Designing a minibinder against a bacterial Ppx/GppA phosphatase C-terminal domain-containing protein

How can a small protein hold on to a surface crowded with lysine and arginine? These long, positively charged side chains are comfortable in water, so a partner has to make up for the water it displaces. That is the problem at this site on the target, a bacterial Ppx/GppA phosphatase C-terminal domain-containing protein.

Target sequence: MIPDSPLIREATAWMIQIEKEPKHVRHVTLWSTFLFRKLASVHRLPETELELLVTASLLHDIGWSTATKELPHHKESARLIREHTWKDLSRSQTEFIALLARYHRKSVPSPTHRRYVNLSKAKKYHLHYLAGILRVADALDRSHCQSLHPGELEIRPGVCLIHVTGQDTGEAQFGIERKGDLFQQAFGCKPFLKPNS

Starting 91-residue binder: GIRLDWTPAEALIRAYGIDEEEFRAYVRAQLERLERAAEESPDEDVDPDERPTRLDLVAAAVREGFEYLLGFPPSDDPDFYLDLAAAMMRR

The predicted pose of the binder on its target:
């Protein structure tokens, strides 16, 4: 149920040109879309935010094309997004997508980060939800084998059960334990996988 | 602390009917909070050029002041607040 728009077509075309693992980022995009829609009652964000999340999901790993030991890929992805000549994004939207890519791993957004502290309160709020989703979606394909597929999503007090089918559940759960921090902060519930058995 | 000239903000304060003393107090409180946070050692994932400048902190505090008192920011453009902060810091 990934949305189709001029923006997403532009992002997809660029991803195809530069991305070394297009199956991975497409699968992360499917997971991001699933999570966004299943959690709509919590975040209450408009569908236009899903377009930004999808764009960021497709592009979050493009920085591997330029990464070095000193230039980690999540920051290179953000730089490449900022430097791209966008037909279908404003400067504000470009910065927001760059931040989603920047925060898809490692540190969470913080007042000690220049580009975060400059965001409006509303944008900070949106960033927490969307980067929180992207970090979990990326962890769900930690194997890079596209072996986990969504079933249902169940929200309980303090817990979000993500029903999955497929393989590599243990590796994905380990990844979610590491990268589910922002999700938990934003949604108020800790993500867990529940294999279909 | 950072000394602020409030004159550049006065036209907006008056236009929106904001209590100037409340605005100044709130902005100073947020600036102190942000300055304290910025003095913490960043984790290894944060490069020096990712740290906020004093200008960034004043701009953020001013935006937060308007957001708090109005319920919305007067501008969605970050450069608006950076320019305003720069004018407020020339003293």
């Amino acid at each position: 149920m990934i949305p189709d728009s001029p923006l997403i077509r532009e992002a997809t075309a660029w991803m195809i040109q530069i991305e070394k693992e297009p199956k991975h980022v497409r699968h992360v995009t499917l997971w991001s879309t699933f999570l966004f829609r299943k959690l709509a009652s919590v975040h209450r964000l408009p569908e236009t935010e899903l377009e930004l999340l999808v764009t960021a999901s497709l592009l979050h790993d493009i920085g591997w094309s330029t990464a070095t030991k000193e230039l980690p890929h999540h920051k290179e992805s953000a730089r490449l997004i900022r430097e791209h000549t966008w037909k279908d994004l404003s400067r504000s939207q470009t910065e927001f997508i760059a931040l989603l890519a920047r925060y898809h791993r490692k540190s969470v957004p913080s007042p000690t980060h220049r580009r975060y502290v400059n965001l409006s309160k509303a944008k900070k709020y949106h960033l927490h939800y969307l980067a929180g989703i992207l970090r979990v979606a990326d962890a769900l394909d930690r194997s890079h084998c596209q072996s986990l597929h969504p079933g249902e999503l169940e929200i309980r007090p303090g817990v979000c059960l993500i029903h999955v089918t497929g393989q590599d559940t243990g590796e994905a759960q380990f990844g979610i334990e590491r990268k589910g921090d922002l999700f938990q902060q934003a949604f108020g519930c800790k993500p867990f996988l529940k294999p279909n058995s | 602390g950072i000394r602020l000239d409030w004159t550049p903000a006065e036209a907006l304060i008056r236009a929106y009917g904001i209590d100037e003393e409340e605005f100044r107090a709130y902005v100073r409180a947020q600036l102190e909070r942000l300055e304290r946070a910025a003095e913490e050692s960043p984790d290894e994932d944060v490069d020096p050029d990712e740290r906020p400048t004093r200008l960034d902190l004043v701009a953020a505090a001013v935006r937060e002041g308007f957001e708090y008192l109005l319920g919305f920011p007067p501008s969605d453009d970050p450069d608006f607040y950076l320019d305003l902060a720069a004018a407020m810091m020339r003293r």

Every structure and every verdict on binding here comes from computation, not from experiment.

In the starting model, a binder loop carrying D45, D47 and E50 lies against target K75 and R102, while binder helix 3 runs along the target from R114 to K124. Each round mutates the best design so far and is compared with it.

1. Does D43N+D56R bring about stronger binding than the starting design has? No, predicted binding weakens greatly, and the pair is discarded. Binder loop residue D43 only grazes target S107, whereas D56 in helix 3 rests against target R114 and hydrogen-bonds to N118. The mutant cannot be placed reliably on the target. An arginine beside R114 plausibly causes repulsion, but the effects of the two mutations cannot be separated.

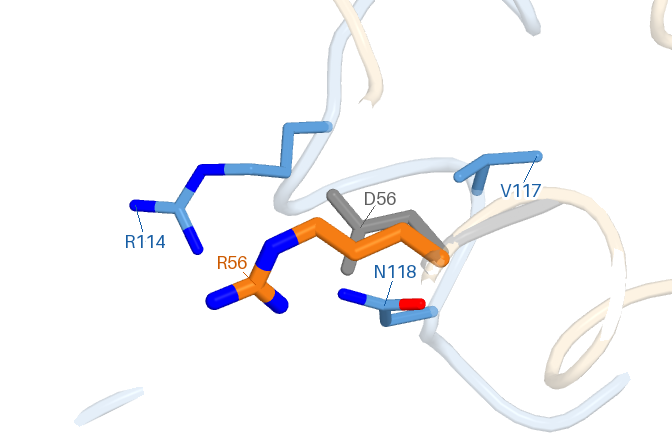
D56R overlaid on the earlier design's pose, with the old side chain in gray, the new one in orange, and target R114, V117 and N118 in blue. Only one of the repeated predictions is pictured each time, with dashes for its possible hydrogen bonds; some don't hold up in repeat predictions, and the text doesn't count them.

2. If A38Y goes into the binder, is the complex more or less stable? Much less stable, by prediction, so alanine stays. Binder A38, in helix 2, just brushes target T112, and with tyrosine there is no dependable model of the complex. The ring may be too large for the space available.

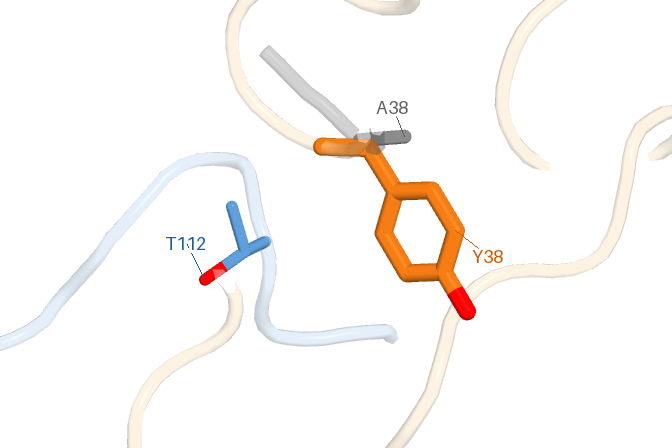
A38Y beside target T112.

3. Is A11P favourable or unfavourable for binding? Neither; it looks neutral in the prediction and is not kept. This position in binder helix 1 makes no lasting target contact with either residue. Proline often disturbs a helix, but any disturbance here apparently does not reach the interface.

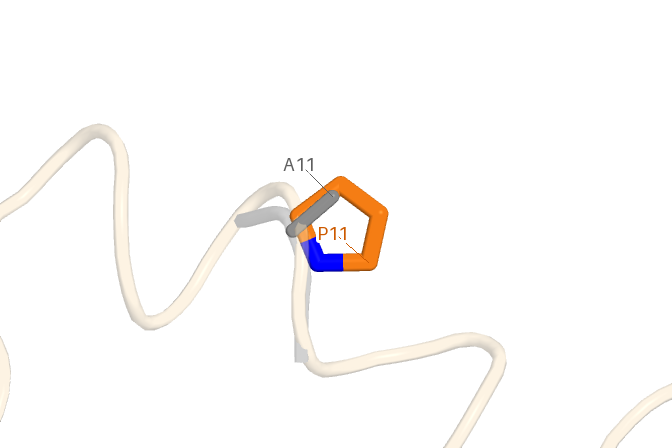
A11P, with no target residue near enough to draw.

4. Would E50M+R63F help or hurt the interaction? It is predicted to hurt badly, and neither mutation is retained. Binder loop residue E50 forms salt bridges with target K75 and R102, plus a backbone-to-backbone hydrogen bond with R114. Binder R63, in helix 3, lies along target N118, L119 and S120 and hydrogen-bonds to the N118 backbone. No clear binding arrangement emerges for the mutant. Methionine cannot replace the salt bridges, a likely cost, though phenylalanine may also contribute.

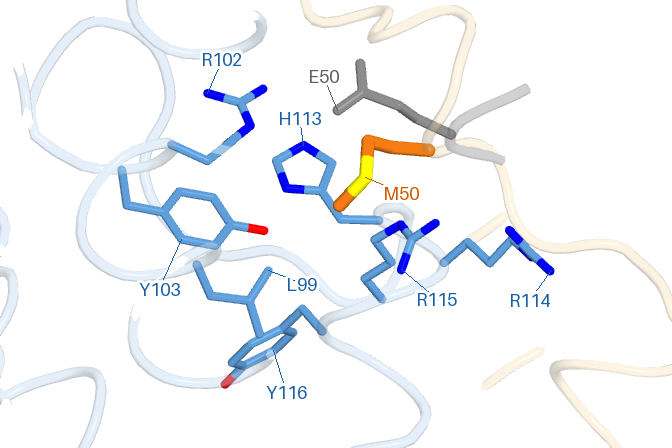
E50M among target residues including R102, Y103, H113 and R114.

5. Could you say whether D56Y is a favourable change? No, it is computed to be very unfavourable, and D56 remains. The aspartate's contacts with target R114 and N118 give way to a complex too uncertain to interpret. A bulky, neutral ring probably suits this spot beside an arginine much less than a small acid does.

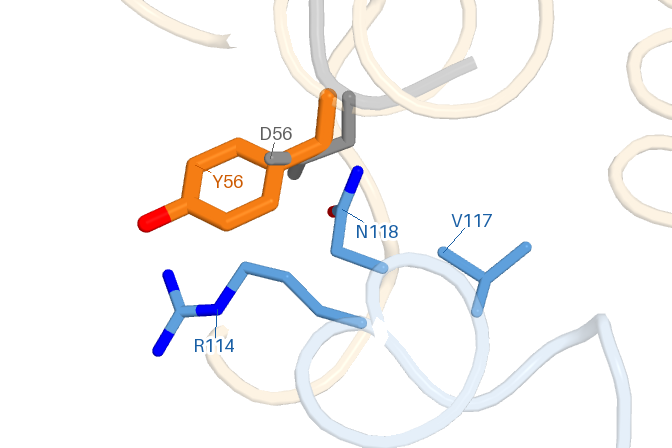
D56Y with target R114, V117 and N118.

6. Is E67F likely to improve, impair or maintain binding? It is expected to impair it, and is set aside. Binder E67, in helix 3, leans on target K121 and hydrogen-bonds to its backbone. Phenylalanine keeps the packing but cannot make the bond. Binder R63 also loses its packing against target N118 and L119, while binder S41 gains contact with target T112. The losses seem to outweigh that gain.

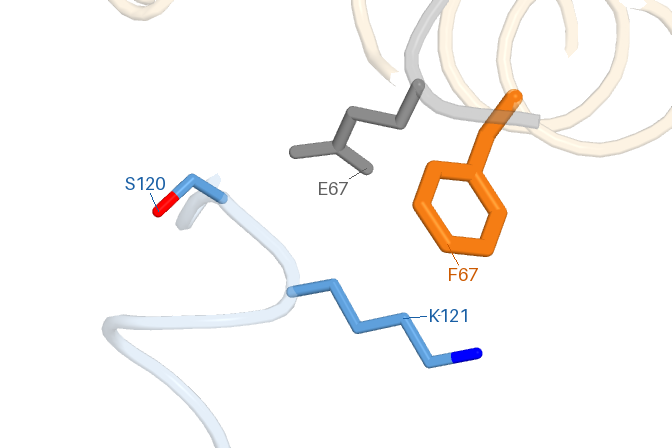
E67F next to target S120 and K121.

7. Does A37L+D56E give stronger binding than the best design so far? No, predicted binding is about level, so the pair is not adopted. In binder helix 2, A37 skims target T112, whereas leucine settles against P111. At binder position 56, glutamate stays against target R114 and trades the N118 hydrogen bond for a salt bridge with R114. Either acid appears acceptable, although opposing effects of the two mutations could be cancelling.

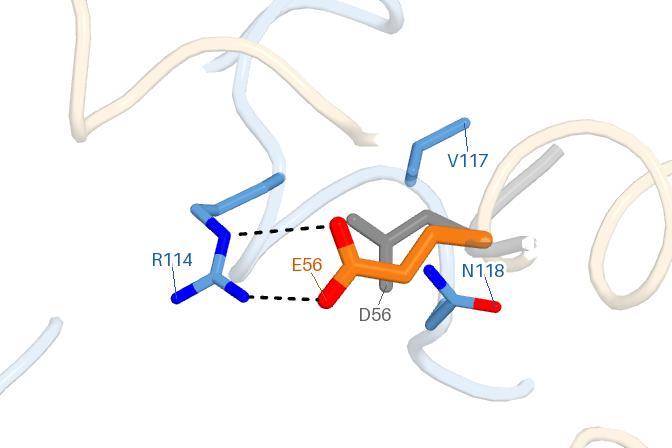
D56E with target R114, V117 and N118.

8. With D43E+R63F in the binder, would the complex be more or less stable? Far less stable in the prediction, and the pair is dropped. Binder D43 has only a glancing contact with target S107, while R63 bonds to the N118 backbone; the mutant's contacts cannot be trusted. R63F has now appeared in two heavy losses, which casts suspicion on the rigid ring, but neither round isolates it.

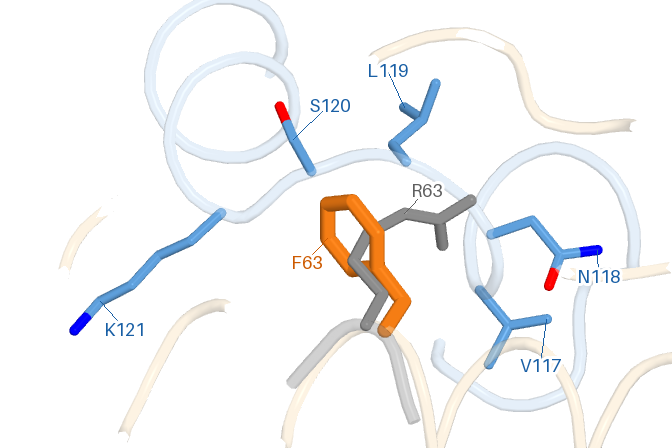
R63F alongside target V117 through K121.

9. Is E50Y+R63T favourable or unfavourable? Strongly unfavourable as modelled, so the starting design stands. The mutant finds no convincing position on the target. Tyrosine lacks the charge that binder E50 offers target K75 and R102, and threonine may be too short to follow binder R63 along target N118 to S120. Either change, or both, could be responsible.

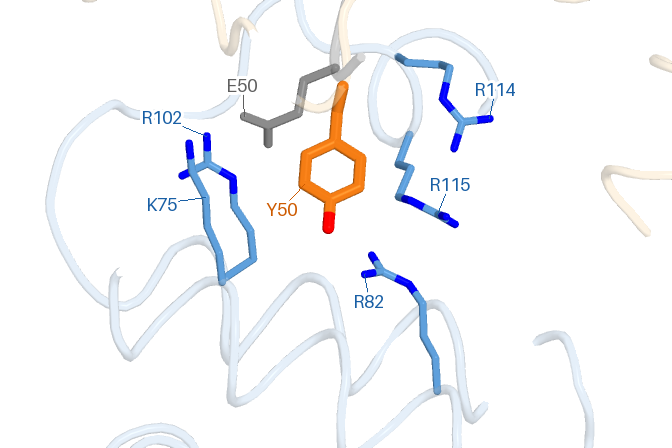
E50Y with target K75, R82, R102, R114 and R115.

10. Would E50Q+R51K help or hurt the interaction? Hurt, by a wide computed margin, and both are rejected. Binder loop residue R51 only brushes target T112 and R114, and lysine preserves its charge. Glutamine keeps roughly the shape of E50 but removes the charge behind its salt bridges. With no reliable bound structure, lost charge is a reasonable guess, though R51K may share the blame.

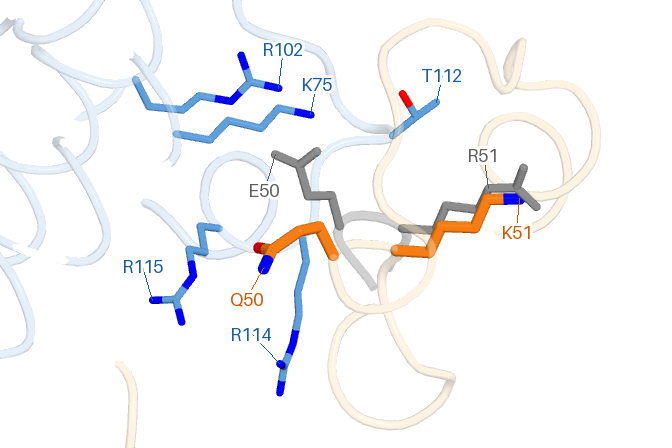
E50Q+R51K with target K75, R102, T112, R114 and R115.

11. Can you tell whether R51S is a favourable change? No, it is predicted to be unfavourable, and R51 stays. Serine, like arginine, makes only faint contact with target T112 and R114, so the contacts do not explain the decline.

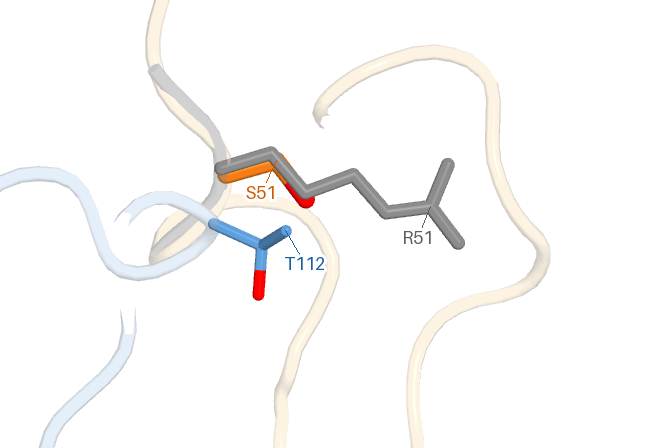
R51S near target T112.

12. What is your estimate for E50N: does it improve, impair or maintain binding? It is predicted to impair it severely, and E50 is retained. Asparagine is shorter and neutral, so it cannot form the salt bridges to target K75 and R102, and the binder's placement becomes uncertain. This single mutation isolates position 50. A need for negative charge would fit the methionine, tyrosine and glutamine variants as well.

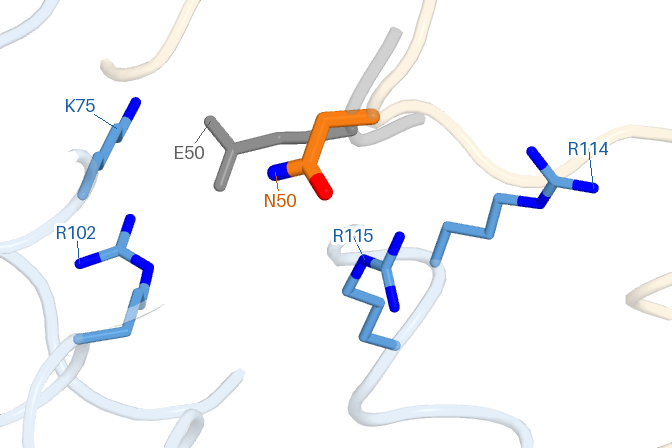
E50N with target K75, R102, R114 and R115.

13. Does R90L bring about stronger binding? Yes, stronger binding is predicted, and this becomes the best design so far. Position 90 sits in a loop at the binder's C-terminal end, where neither arginine nor leucine keeps contact with the target. The interface contacts offer no explanation for the gain.

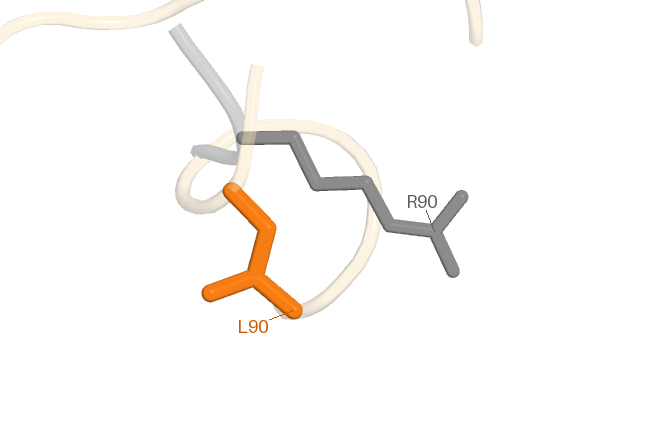
R90L, with no target residue near enough to draw.

14. If A37I+R63M is added, is the complex more or less stable? More stable, as computed, and both mutations are carried forward with R90L. Binder I37 nestles against target P111, where alanine only grazed T112. In the preceding model, binder R63 hydrogen-bonds to the backbone of target V117, N118 and L119 but sits near the like charge of K124. Methionine gives up those bonds and the packing on N118 while still lying against L119 and S120. New hydrophobic contact and relief of repulsion may both help, and neither mutation can be credited alone.

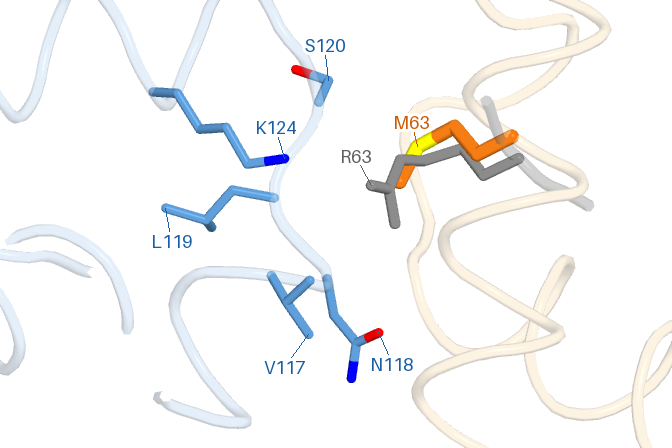
R63M with target V117, N118, L119, S120 and K124.

15. Is M63L favourable or unfavourable for binding? Neither; the prediction is essentially unchanged, and M63 stays. Methionine rests on target L119 and S120, whereas leucine only just reaches them and N118. Close packing here may therefore matter little, at least between these two uncharged side chains.

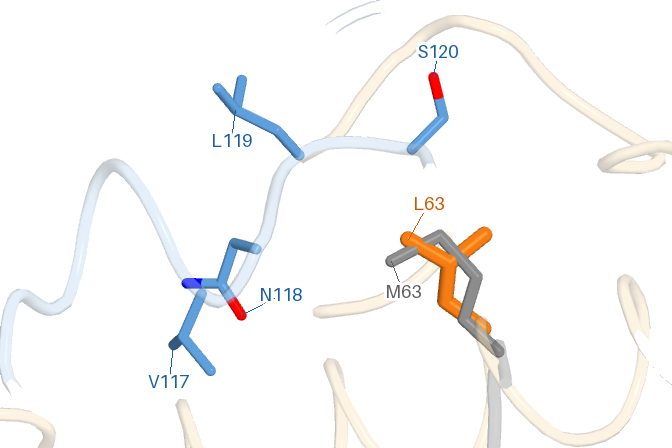
M63L beside target V117 through S120.

16. Would P52R help or hurt the interaction? It is expected to hurt a great deal, and proline is kept. Binder loop residue P52 fits against target T112, H113 and R114. Arginine loses the H113 contact but hydrogen-bonds to the P111 backbone, and new salt bridges join binder D49 to target K75 and binder D77 to target R91. However, binder D45 loses its hydrogen bonds to target H74, K75 and R102. Proline's rigidity may hold the loop in a shape worth more than the added contacts.

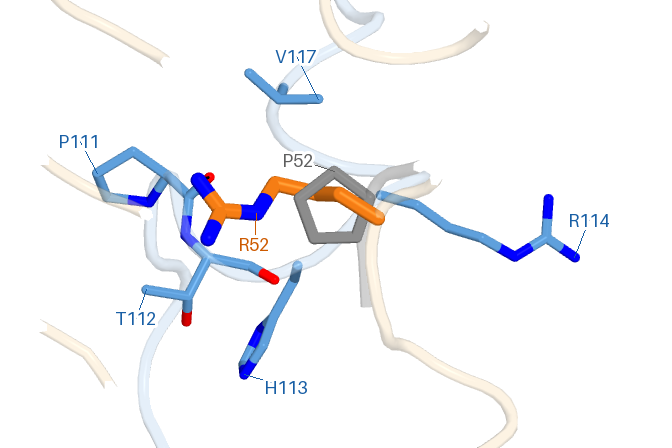
P52R with target P111, T112, H113, R114 and V117.

The best design overall comes from round 14 and carries A37I+R63M+R90L. It is predicted to bind far better than the starting design, and its interface is modelled with confidence.

Final sequence: GIRLDWTPAEALIRAYGIDEEEFRAYVRAQLERLERIAEESPDEDVDPDERPTRLDLVAAAVMEGFEYLLGFPPSDDPDFYLDLAAAMMLR

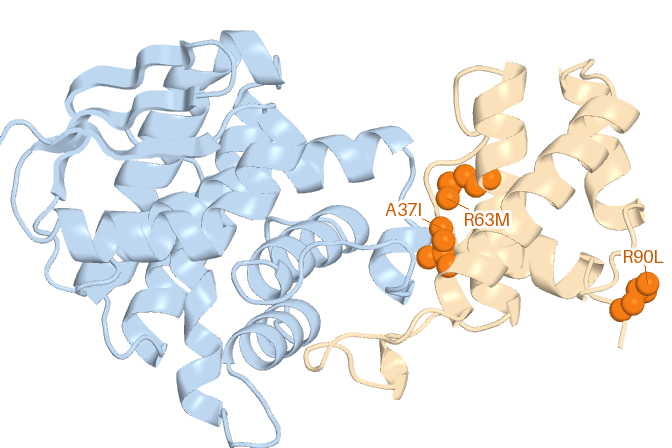
The whole final complex, with the target in pale blue, the binder in pale orange, and side chains that differ from the start as orange spheres.

What does this target want from a binder? The predictions favour an acidic loop with a well-held shape. Binder D45, D47 and E50 pair with the positive patch at target K75 and R102, and D45 also bonds to H74 and S107. Binder V46 and P52 supply packing around target H113. Glutamate at 50, arginine at 51 and proline at 52 are each supported by a single mutation, while the roles of 45 to 47 rest on modelled contacts alone.

Along binder helix 3, the predictions favour an acid at 56 beside target R114 and a glutamate at 67 to bond with the K121 backbone; the untested A60 rests on target V117. Methionine or leucine at binder 63 does well in company with isoleucine at 37 against target P111, and leucine at binder 90 is favoured for reasons unseen. The predictions argue against neutral replacements for E50, aromatic rings at 38, 56 and 67, and arginine at 52. On the weaker evidence of paired mutations, they also discourage arginine at 56 and phenylalanine or threonine at 63.